User: A tryptophan near the end of a helix marks the site on my target, a bacterial RidA family protein. I have an 84-residue minibinder to go with it.

Target: MTERIAYTFDPSTGVPPGVGPFSHAVRWGDTLYVTGQMPTDPATGTLVPGDVVVQTKQVFRNLAAVLAQFDAVLDDALMVRVYLTDFADYDRFNTEYRSWFSGPLPARTCVGSTGLAVGATVEIDLVVGLRR

Starting binder: GEETARRALAEVAGIFERILERKRRDPTNIPEALDDVLRYLSQLNRIIAAEVPDPRVRDRLERRAKRAYREAFRELIAIGEAAR

The predicted pose of the binder on its target:
């Protein structure tokens, strides 16, 4: 029988503190649902300064910290959802985004948003396949 | 082939060790070190995929690569936390 398991992590794991009523990740069988990460400093929970490239790097570090709790890496992603507040950043974002994946790319949706929490310019969530 | 991938794994593991040694002495720029460890894992996985056609061997090497990466990543986080 498959159990739904929700996870929250202490900041010492490198995962930023939660900012609202949600779990960092939820596992269902071999599938992991990772909450949207913003470009927040794990130590303080506050937004890192910088442009979309700087902020995308921080988002991926935060996602990697969550995945490390499950022996997973970014290349294990099945689906990626990207939210950008300024779609003029799309090409610069894609250049940075591409550098974080080595194998066949996961499926992706990338959309514009009128705003994101904490004044972020980018937010990313994942669905990840876990190996047995 | 497989020998090339095994040498690459050993080489990347050595790079992780040198990064950790430097950061234990001088824990500045931890975010940059995390980026580097992630980048080297990505490069190693590309080599494994290109050099190792047998999926059982490839899976075994990928798991070893993930373990080395996770250990380095977690230690870098711990170094950064201790320096705060």
């Amino acid at each position: 029988m498959t159990e739904r398991i929700a996870y929250t992590f202490d900041p010492s794991t490198g995962v930023p503190p939660g900012v609202g009523p949600f779990s960092h990740a939820v596992r269902w069988g071999d599938t992991l649902y990772v909450t949207g990460q913003m470009p927040t400093d794990p130590a303080t929970g506050t937004l890192v300064p910088g442009d979309v490239v700087v902020q995308t790097k921080q988002v991926f570090r935060n996602l990697a910290a969550v995945l490390a709790q499950f022996d997973a890496v970014l290349d294990d992603a099945l689906m990626v959802r990207v939210y950008l507040t300024d779609f003029a950043d799309y090409d610069r974002f894609n250049t940075e985004y591409r550098s974080w994946f080595s194998g066949p790319l996961p499926a992706r949706t990338c959309v514009g948003s009128t705003g994101l929490a904490v004044g972020a310019t980018v937010e990313i969530d994942l669905v990840v396949g876990l190996r047995r | 082939g497989e020998e090339t991938a095994r040498r690459a794994l050993a080489e990347v593991a050595g790079i992780f060790e040198r990064i950790l040694e430097r950061k234990r002495r001088d824990p500045t720029n931890i975010p940059e070190a995390l980026d580097d460890v992630l980048r080297y894992l990505s490069q190693l996985n590309r080599i494994i995929a290109a050099e190792v056609p047998d999926p059982r061997v490839r899976d075994r090497l990928e798991r070893r690569a993930k373990r080395a990466y996770r250990e380095a990543f977690r230690e870098l986080i711990a170094i950064g936390e201790a320096a705060r």

Advisor: The binder meets the site mainly through its second and third helices. All structures and binding effects here are model predictions, so experiments could show something different.

User: Binder S42, in helix 2, only grazes target F101 and S102. Say whether S to N at position 42 raises binding.

Advisor: It does, by a large predicted margin, and this design becomes the current lead. N42 rests against target S102, while binder F73 gains target A68 and binder L38 loses target A64. The longer amide probably reaches this loop better than serine can.

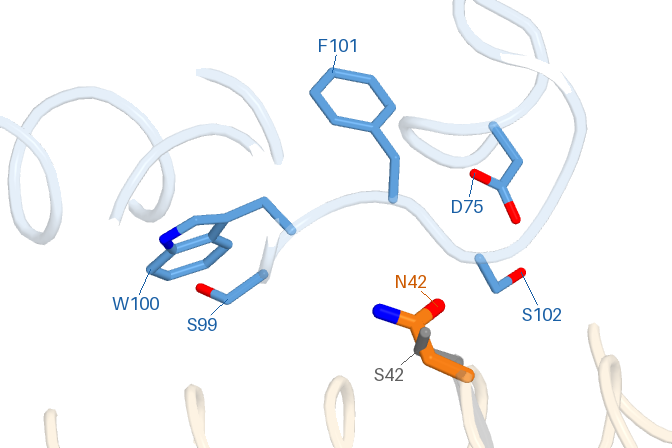
S to N at position 42, with the old side chain gray, the new one orange, and target residues including F101 and S102 blue. Each close-up shows one of several predicted models, with close polar atoms joined by dashes; some don't hold up in repeat predictions, and the text doesn't count them.

User: Binder N45 just brushes target D75 and S102. Tell me if N to H at position 45 compromises binding.

Advisor: Yes, predicted binding falls far below the current lead's. H45 forms a hydrogen bond to target S102, so the contacts leave the loss unexplained.

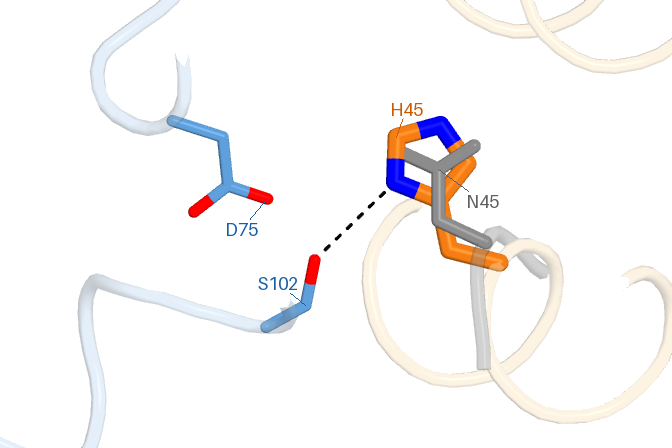
N to H at position 45, beside target D75 and S102.

User: Binder N42 lies against target S102. Claim: the design with N to Y at position 42 and the current lead bind about equally. True or false?

Advisor: False; it is predicted to bind far worse. Y42 touches target D75, W100, F101 and S102 and hydrogen bonds to the backbone of the first two. Despite those contacts, the ring may be too bulky to sit comfortably here.

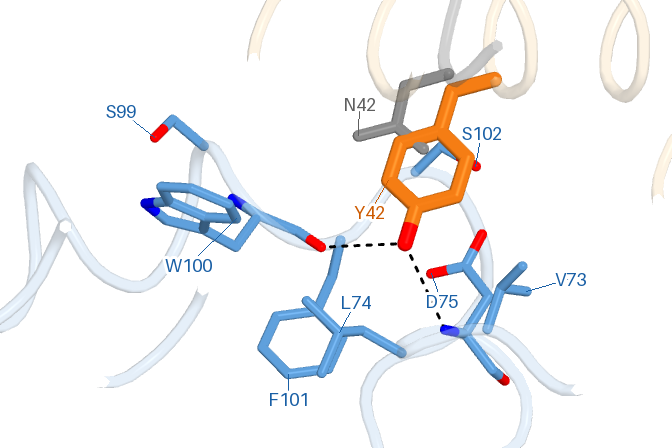
N to Y at position 42, with target D75, W100, F101 and S102.

User: Binder P31, in helix 2, leans on target R61. What's the binding outcome of P to R at position 31?

Advisor: A large predicted reduction. No reliable binding arrangement emerges, so any reason is tentative, but a long, positive side chain may be ill suited beside the target's arginine.

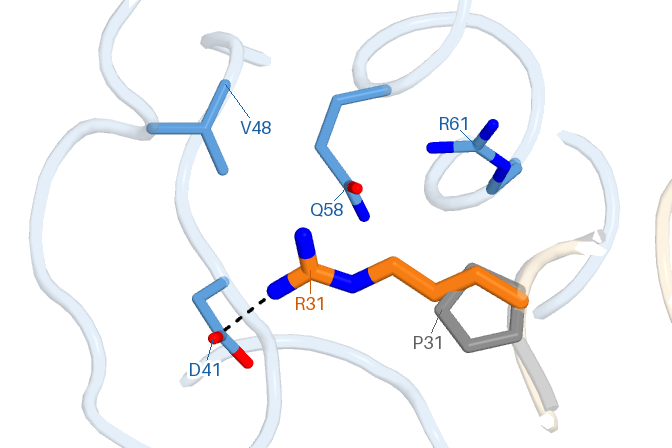
P to R at position 31, with target D41, V48, Q58 and R61.

User: Binder Y69, in helix 3, touches target V73. Would swapping the current lead for the design with Y to F at position 69 improve our hit?

Advisor: No, it is a predicted setback. F69 keeps that contact. Binder L38 regains target A64 and binder N42 hydrogen bonds to the target's S99 backbone, but binder F73 loses target A68. Removing the hydroxyl may subtly change how the helices sit.

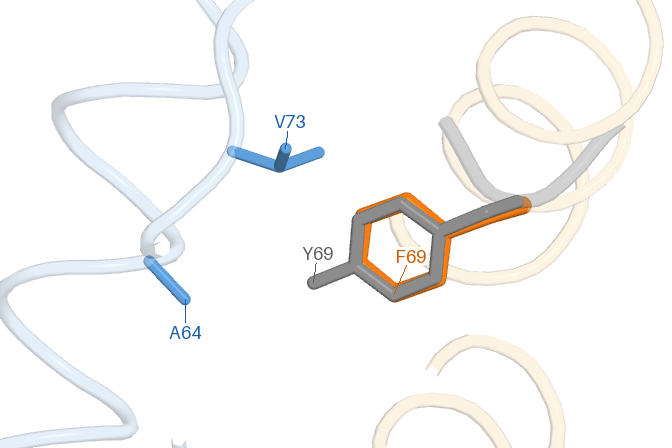
Y to F at position 69, near target A64 and V73.

User: Back to binder P31 and its contact with target R61. Would ordering P to I at position 31 give me a better binder than I have now?

Advisor: No, a far worse one is expected. Again the binder cannot be placed with confidence. Isoleucine is uncharged, so size or shape may be the problem it shares with arginine.

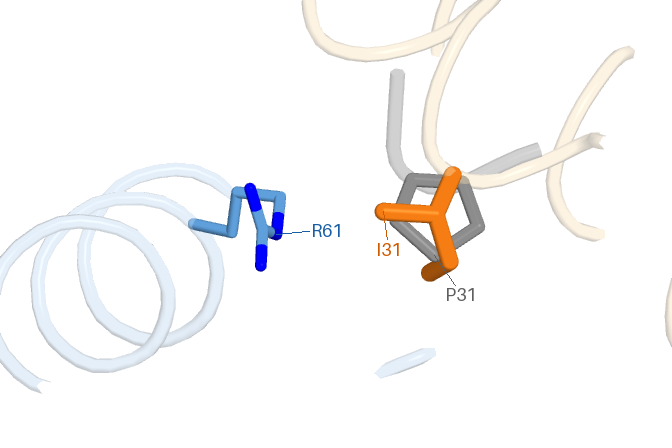
P to I at position 31, with target R61.

User: Binder L38, in helix 2, sits against the target's tryptophan, W100. Say whether L to Q at position 38 raises binding.

Advisor: It does, greatly, in the prediction, and the current lead now carries Q38 with N42. Q38 still meets target W100, and binder N42 gains a hydrogen bond to the target's S99 backbone. A slender, neutral, polar side chain may cover the ring while letting the neighboring asparagine settle.

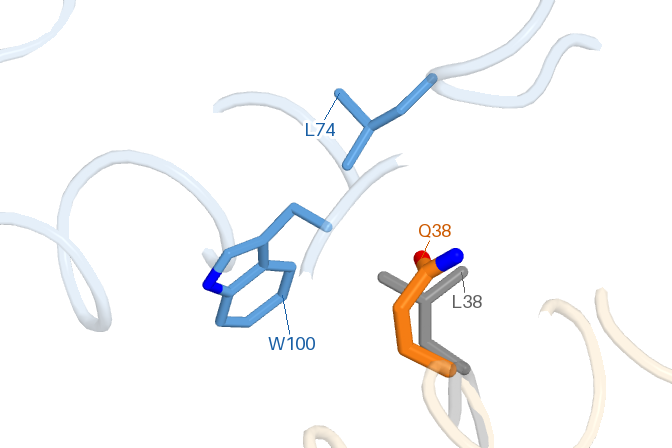
L to Q at position 38, beside target L74 and W100.

User: Binder D35 forms a salt bridge with target R61 and touches target W100. Tell me if D to Q at position 35 compromises binding.

Advisor: Yes, modelled binding is weaker than the current lead's. Q35 touches target K57 and W100 and hydrogen bonds to target E96, while binder L34 and K66 pick up target R61 and D71, respectively. These additions apparently fail to repay the lost charge pair.

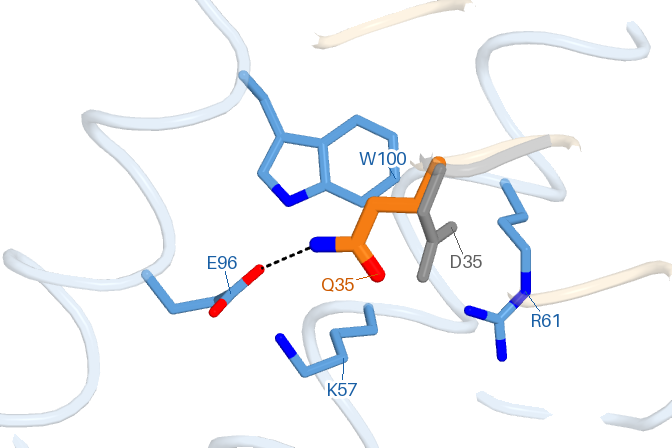
D to Q at position 35, among target K57, R61, E96 and W100.

User: Binder L41, in helix 2, contacts target V73. Claim: L to F at position 41 leaves binding about equal to the current lead's. True or false?

Advisor: True, the two are predicted to bind about equally, and leucine stays. F41 meets the same valine, suggesting that either hydrophobic side chain serves.

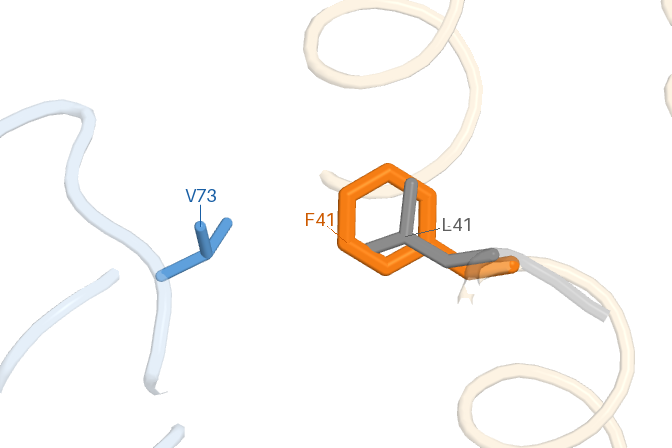
L to F at position 41, next to target V73.

User: Binder E81, late in helix 3, rests on target S12. What's the binding outcome of E to T at position 81?

Advisor: No meaningful shift is predicted, so glutamate stays. T81 keeps the contact, and binder K66 adds one with target D71. The negative charge at position 81 seems dispensable.

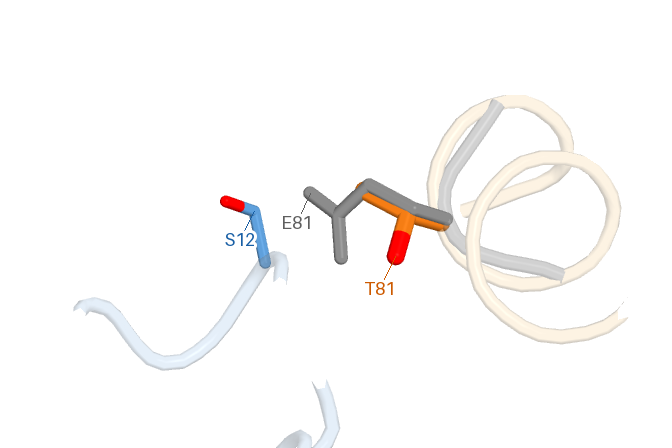
E to T at position 81, next to target S12.

User: Binder R70, in helix 3, touches target A68 and D71, with a hydrogen bond to the former's backbone and a salt bridge to the latter. Would switching to the design with R to L at position 70 improve our hit?

Advisor: Yes, it is a predicted improvement, and L70 joins the current lead. Leucine lies across target A68, D71 and V73. Binder R74 takes over the salt bridge to target D71, while binder L41 loses target V73. A compact hydrophobic group probably suits this patch, especially with a neighbor supplying the charge.

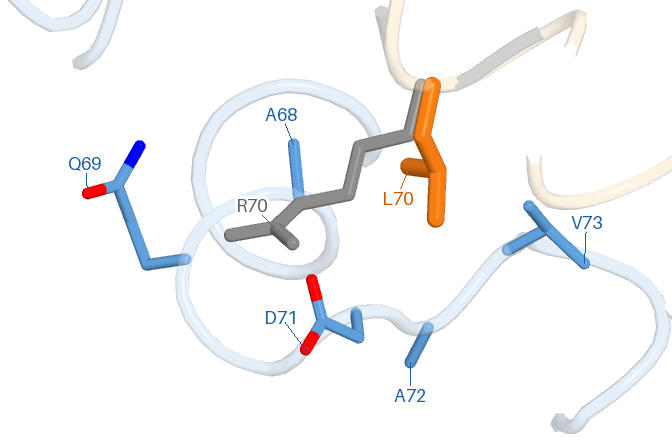
R to L at position 70, with target A68, D71 and V73.

User: With binder L70 spanning target A68, D71 and V73, would ordering L to Y at position 70 give me a better binder?

Advisor: No, a worse one is predicted. Of those three, Y70 keeps only D71, although binder L41 recovers target V73. The ring likely fits the small nonpolar patch less well than leucine.

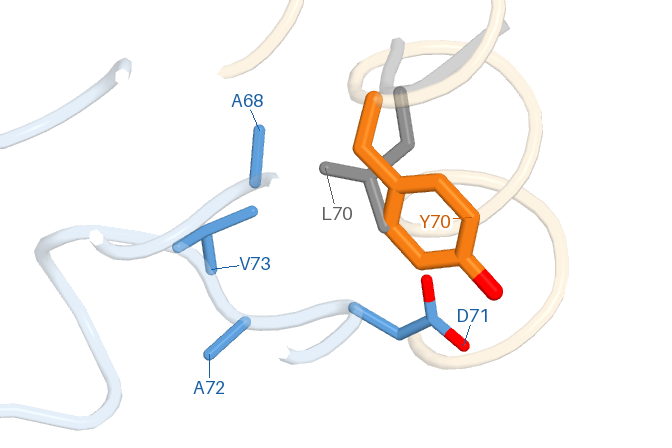
L to Y at position 70, with target A68, D71, A72 and V73.

User: Binder N42 now hydrogen bonds to the backbone of target S99 and W100 and touches target F101 and S102. Say whether N to M at position 42 raises binding.

Advisor: It doesn't; it lowers computed binding. M42 lies against target W100, F101 and S102 but makes neither hydrogen bond. Taken with serine and tyrosine, this suggests that the position needs both asparagine's size and its polar tip.

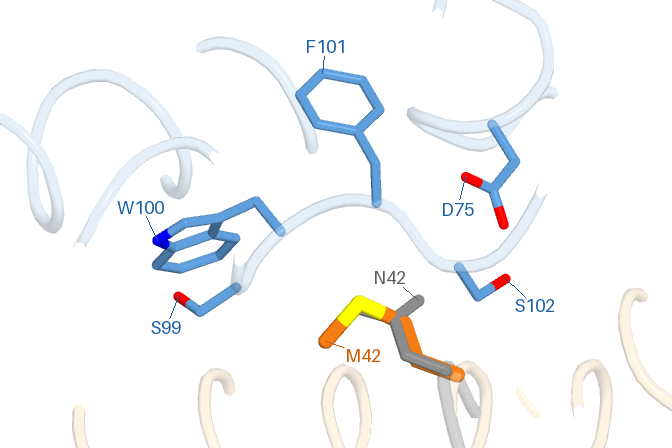
N to M at position 42, alongside target S99, W100, F101 and S102.

User: Binder P31 still rests on target R61. Tell me if P to A at position 31 compromises binding.

Advisor: No, predicted binding is intact, though the current lead keeps proline. A31 holds the same contact, and binder R63 comes near the similarly charged target R131 without evident cost. Small size is plausibly what sets proline and alanine apart from arginine and isoleucine.

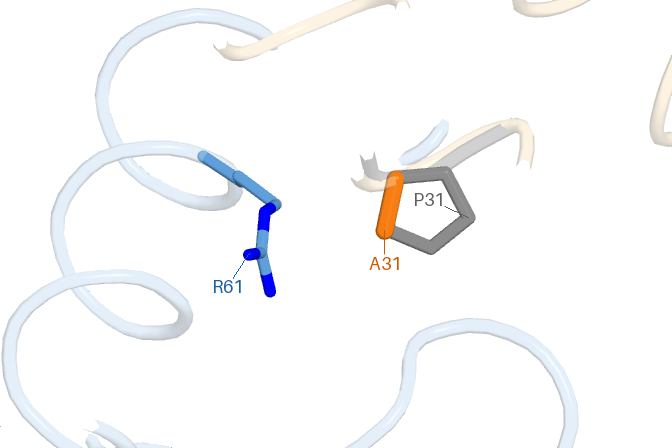
P to A at position 31, beside target R61.

User: Binder Q38 lies on target W100. Claim: the design with Q to R at position 38 and the current lead bind about equally. True or false?

Advisor: False; its modelled binding is far worse. R38 finds no stable partner, the binder shifts on the target, and binder R84 loses target A43. A long, charged side chain may be hard to accommodate against the tryptophan.

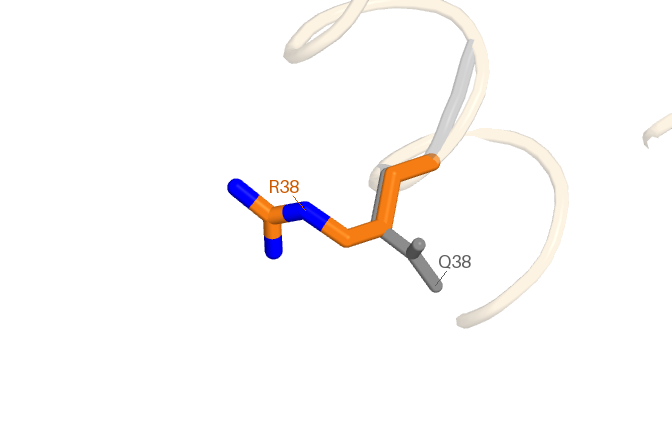
Q to R at position 38, with the old binder laid onto the new pose and no target residue near enough to draw.

User: Binder R74 hydrogen bonds to the target's A68 backbone and forms a salt bridge with target D71. What's the binding outcome of R to K at position 74?

Advisor: Essentially no predicted change, so arginine stays. K74 preserves both interactions and also presses against target A68, consistent with one flexible, positive side chain standing in for another.

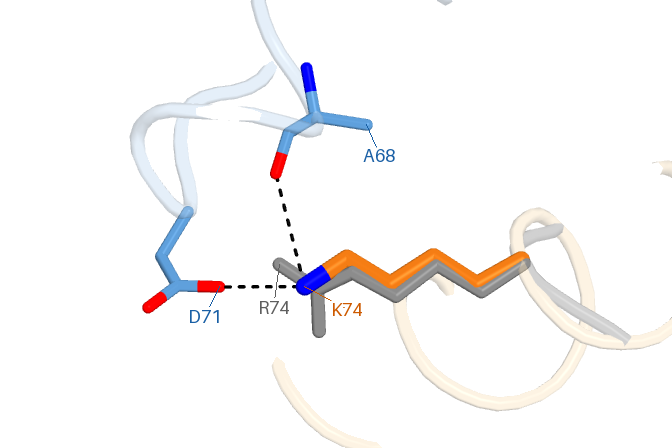
R to K at position 74, near target A68 and D71.

User: Given those same links from binder R74 to target A68 and D71, would swapping the current lead for the design with R to V at position 74 improve our hit?

Advisor: No, it is a lateral change in the prediction and is not carried forward. V74 loses both links and scarcely reaches target A68. They therefore seem to add little, which suggests the earlier gain at position 70 owes more to leucine's fit than to the relocated salt bridge.

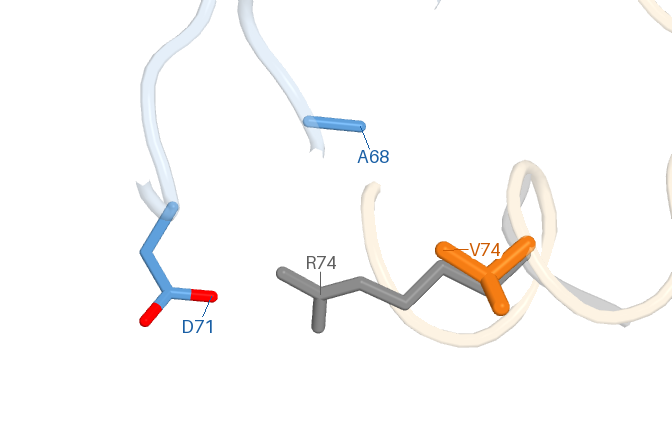
R to V at position 74, with target A68 and D71.

User: Return to binder Q38, resting on target W100. Would ordering Q to W at position 38 give me a better binder than I have now?

Advisor: No, the prediction is a far worse binder. W38 touches target V73, L74 and W100 and hydrogen bonds to the last one's backbone. Binder K66 gains target A72, while binder R39 approaches target K57, another positive charge. Bulk and repulsion may outweigh the added contacts.

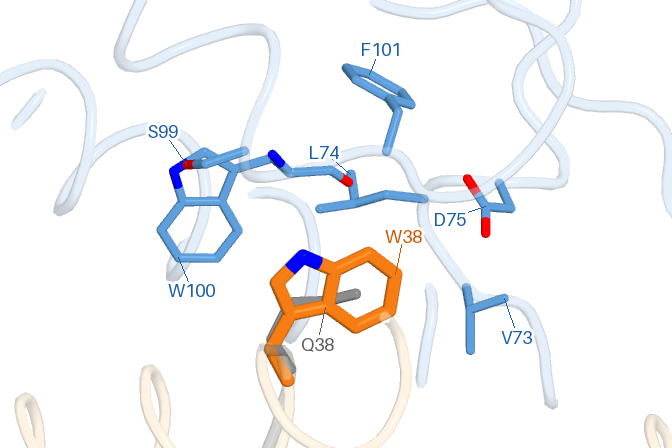
Q to W at position 38, among target V73, L74 and W100.

User: Which design ranks best overall?

Advisor: The one combining S to N at position 42, L to Q at position 38 and R to L at position 70. It is predicted to bind far better than the start, and its interface is modelled with confidence.

Final binder: GEETARRALAEVAGIFERILERKRRDPTNIPEALDDVQRYLNQLNRIIAAEVPDPRVRDRLERRAKRAYLEAFRELIAIGEAAR

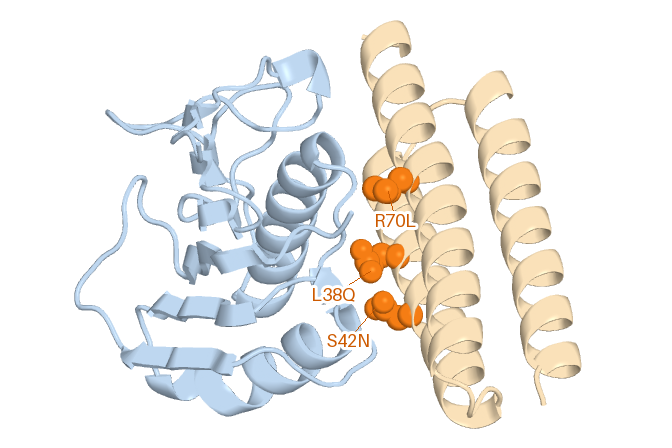
The whole final complex, with the target pale blue, the binder pale orange and the side chains that differ from the start as orange spheres.

User: What does this target want from a binder?

Advisor: On binder helix 2, the predictions favor a small residue at 31 and aspartate at 35, both facing target R61, then two neutral amides: glutamine at 38 against target W100, and asparagine at 42 bonding to the backbone of target S99 and W100.

On helix 3, they favor tyrosine at 69 against target V73 and leucine at 70 across target A68, D71 and V73. Binder positions 41, 74 and 81 tolerate the replacements tried. Binder R46, D59, K66, F73, I77 and R84 also line the interface, but no design tests their importance.

The predictions argue against arginine or isoleucine at 31, giving up the salt bridge at 35, leucine or arginine at 38, serine or methionine at 42, histidine at 45 and phenylalanine at 69. They also disfavor large aromatic rings at 38, 42 and 70, even where a ring touches more of the target.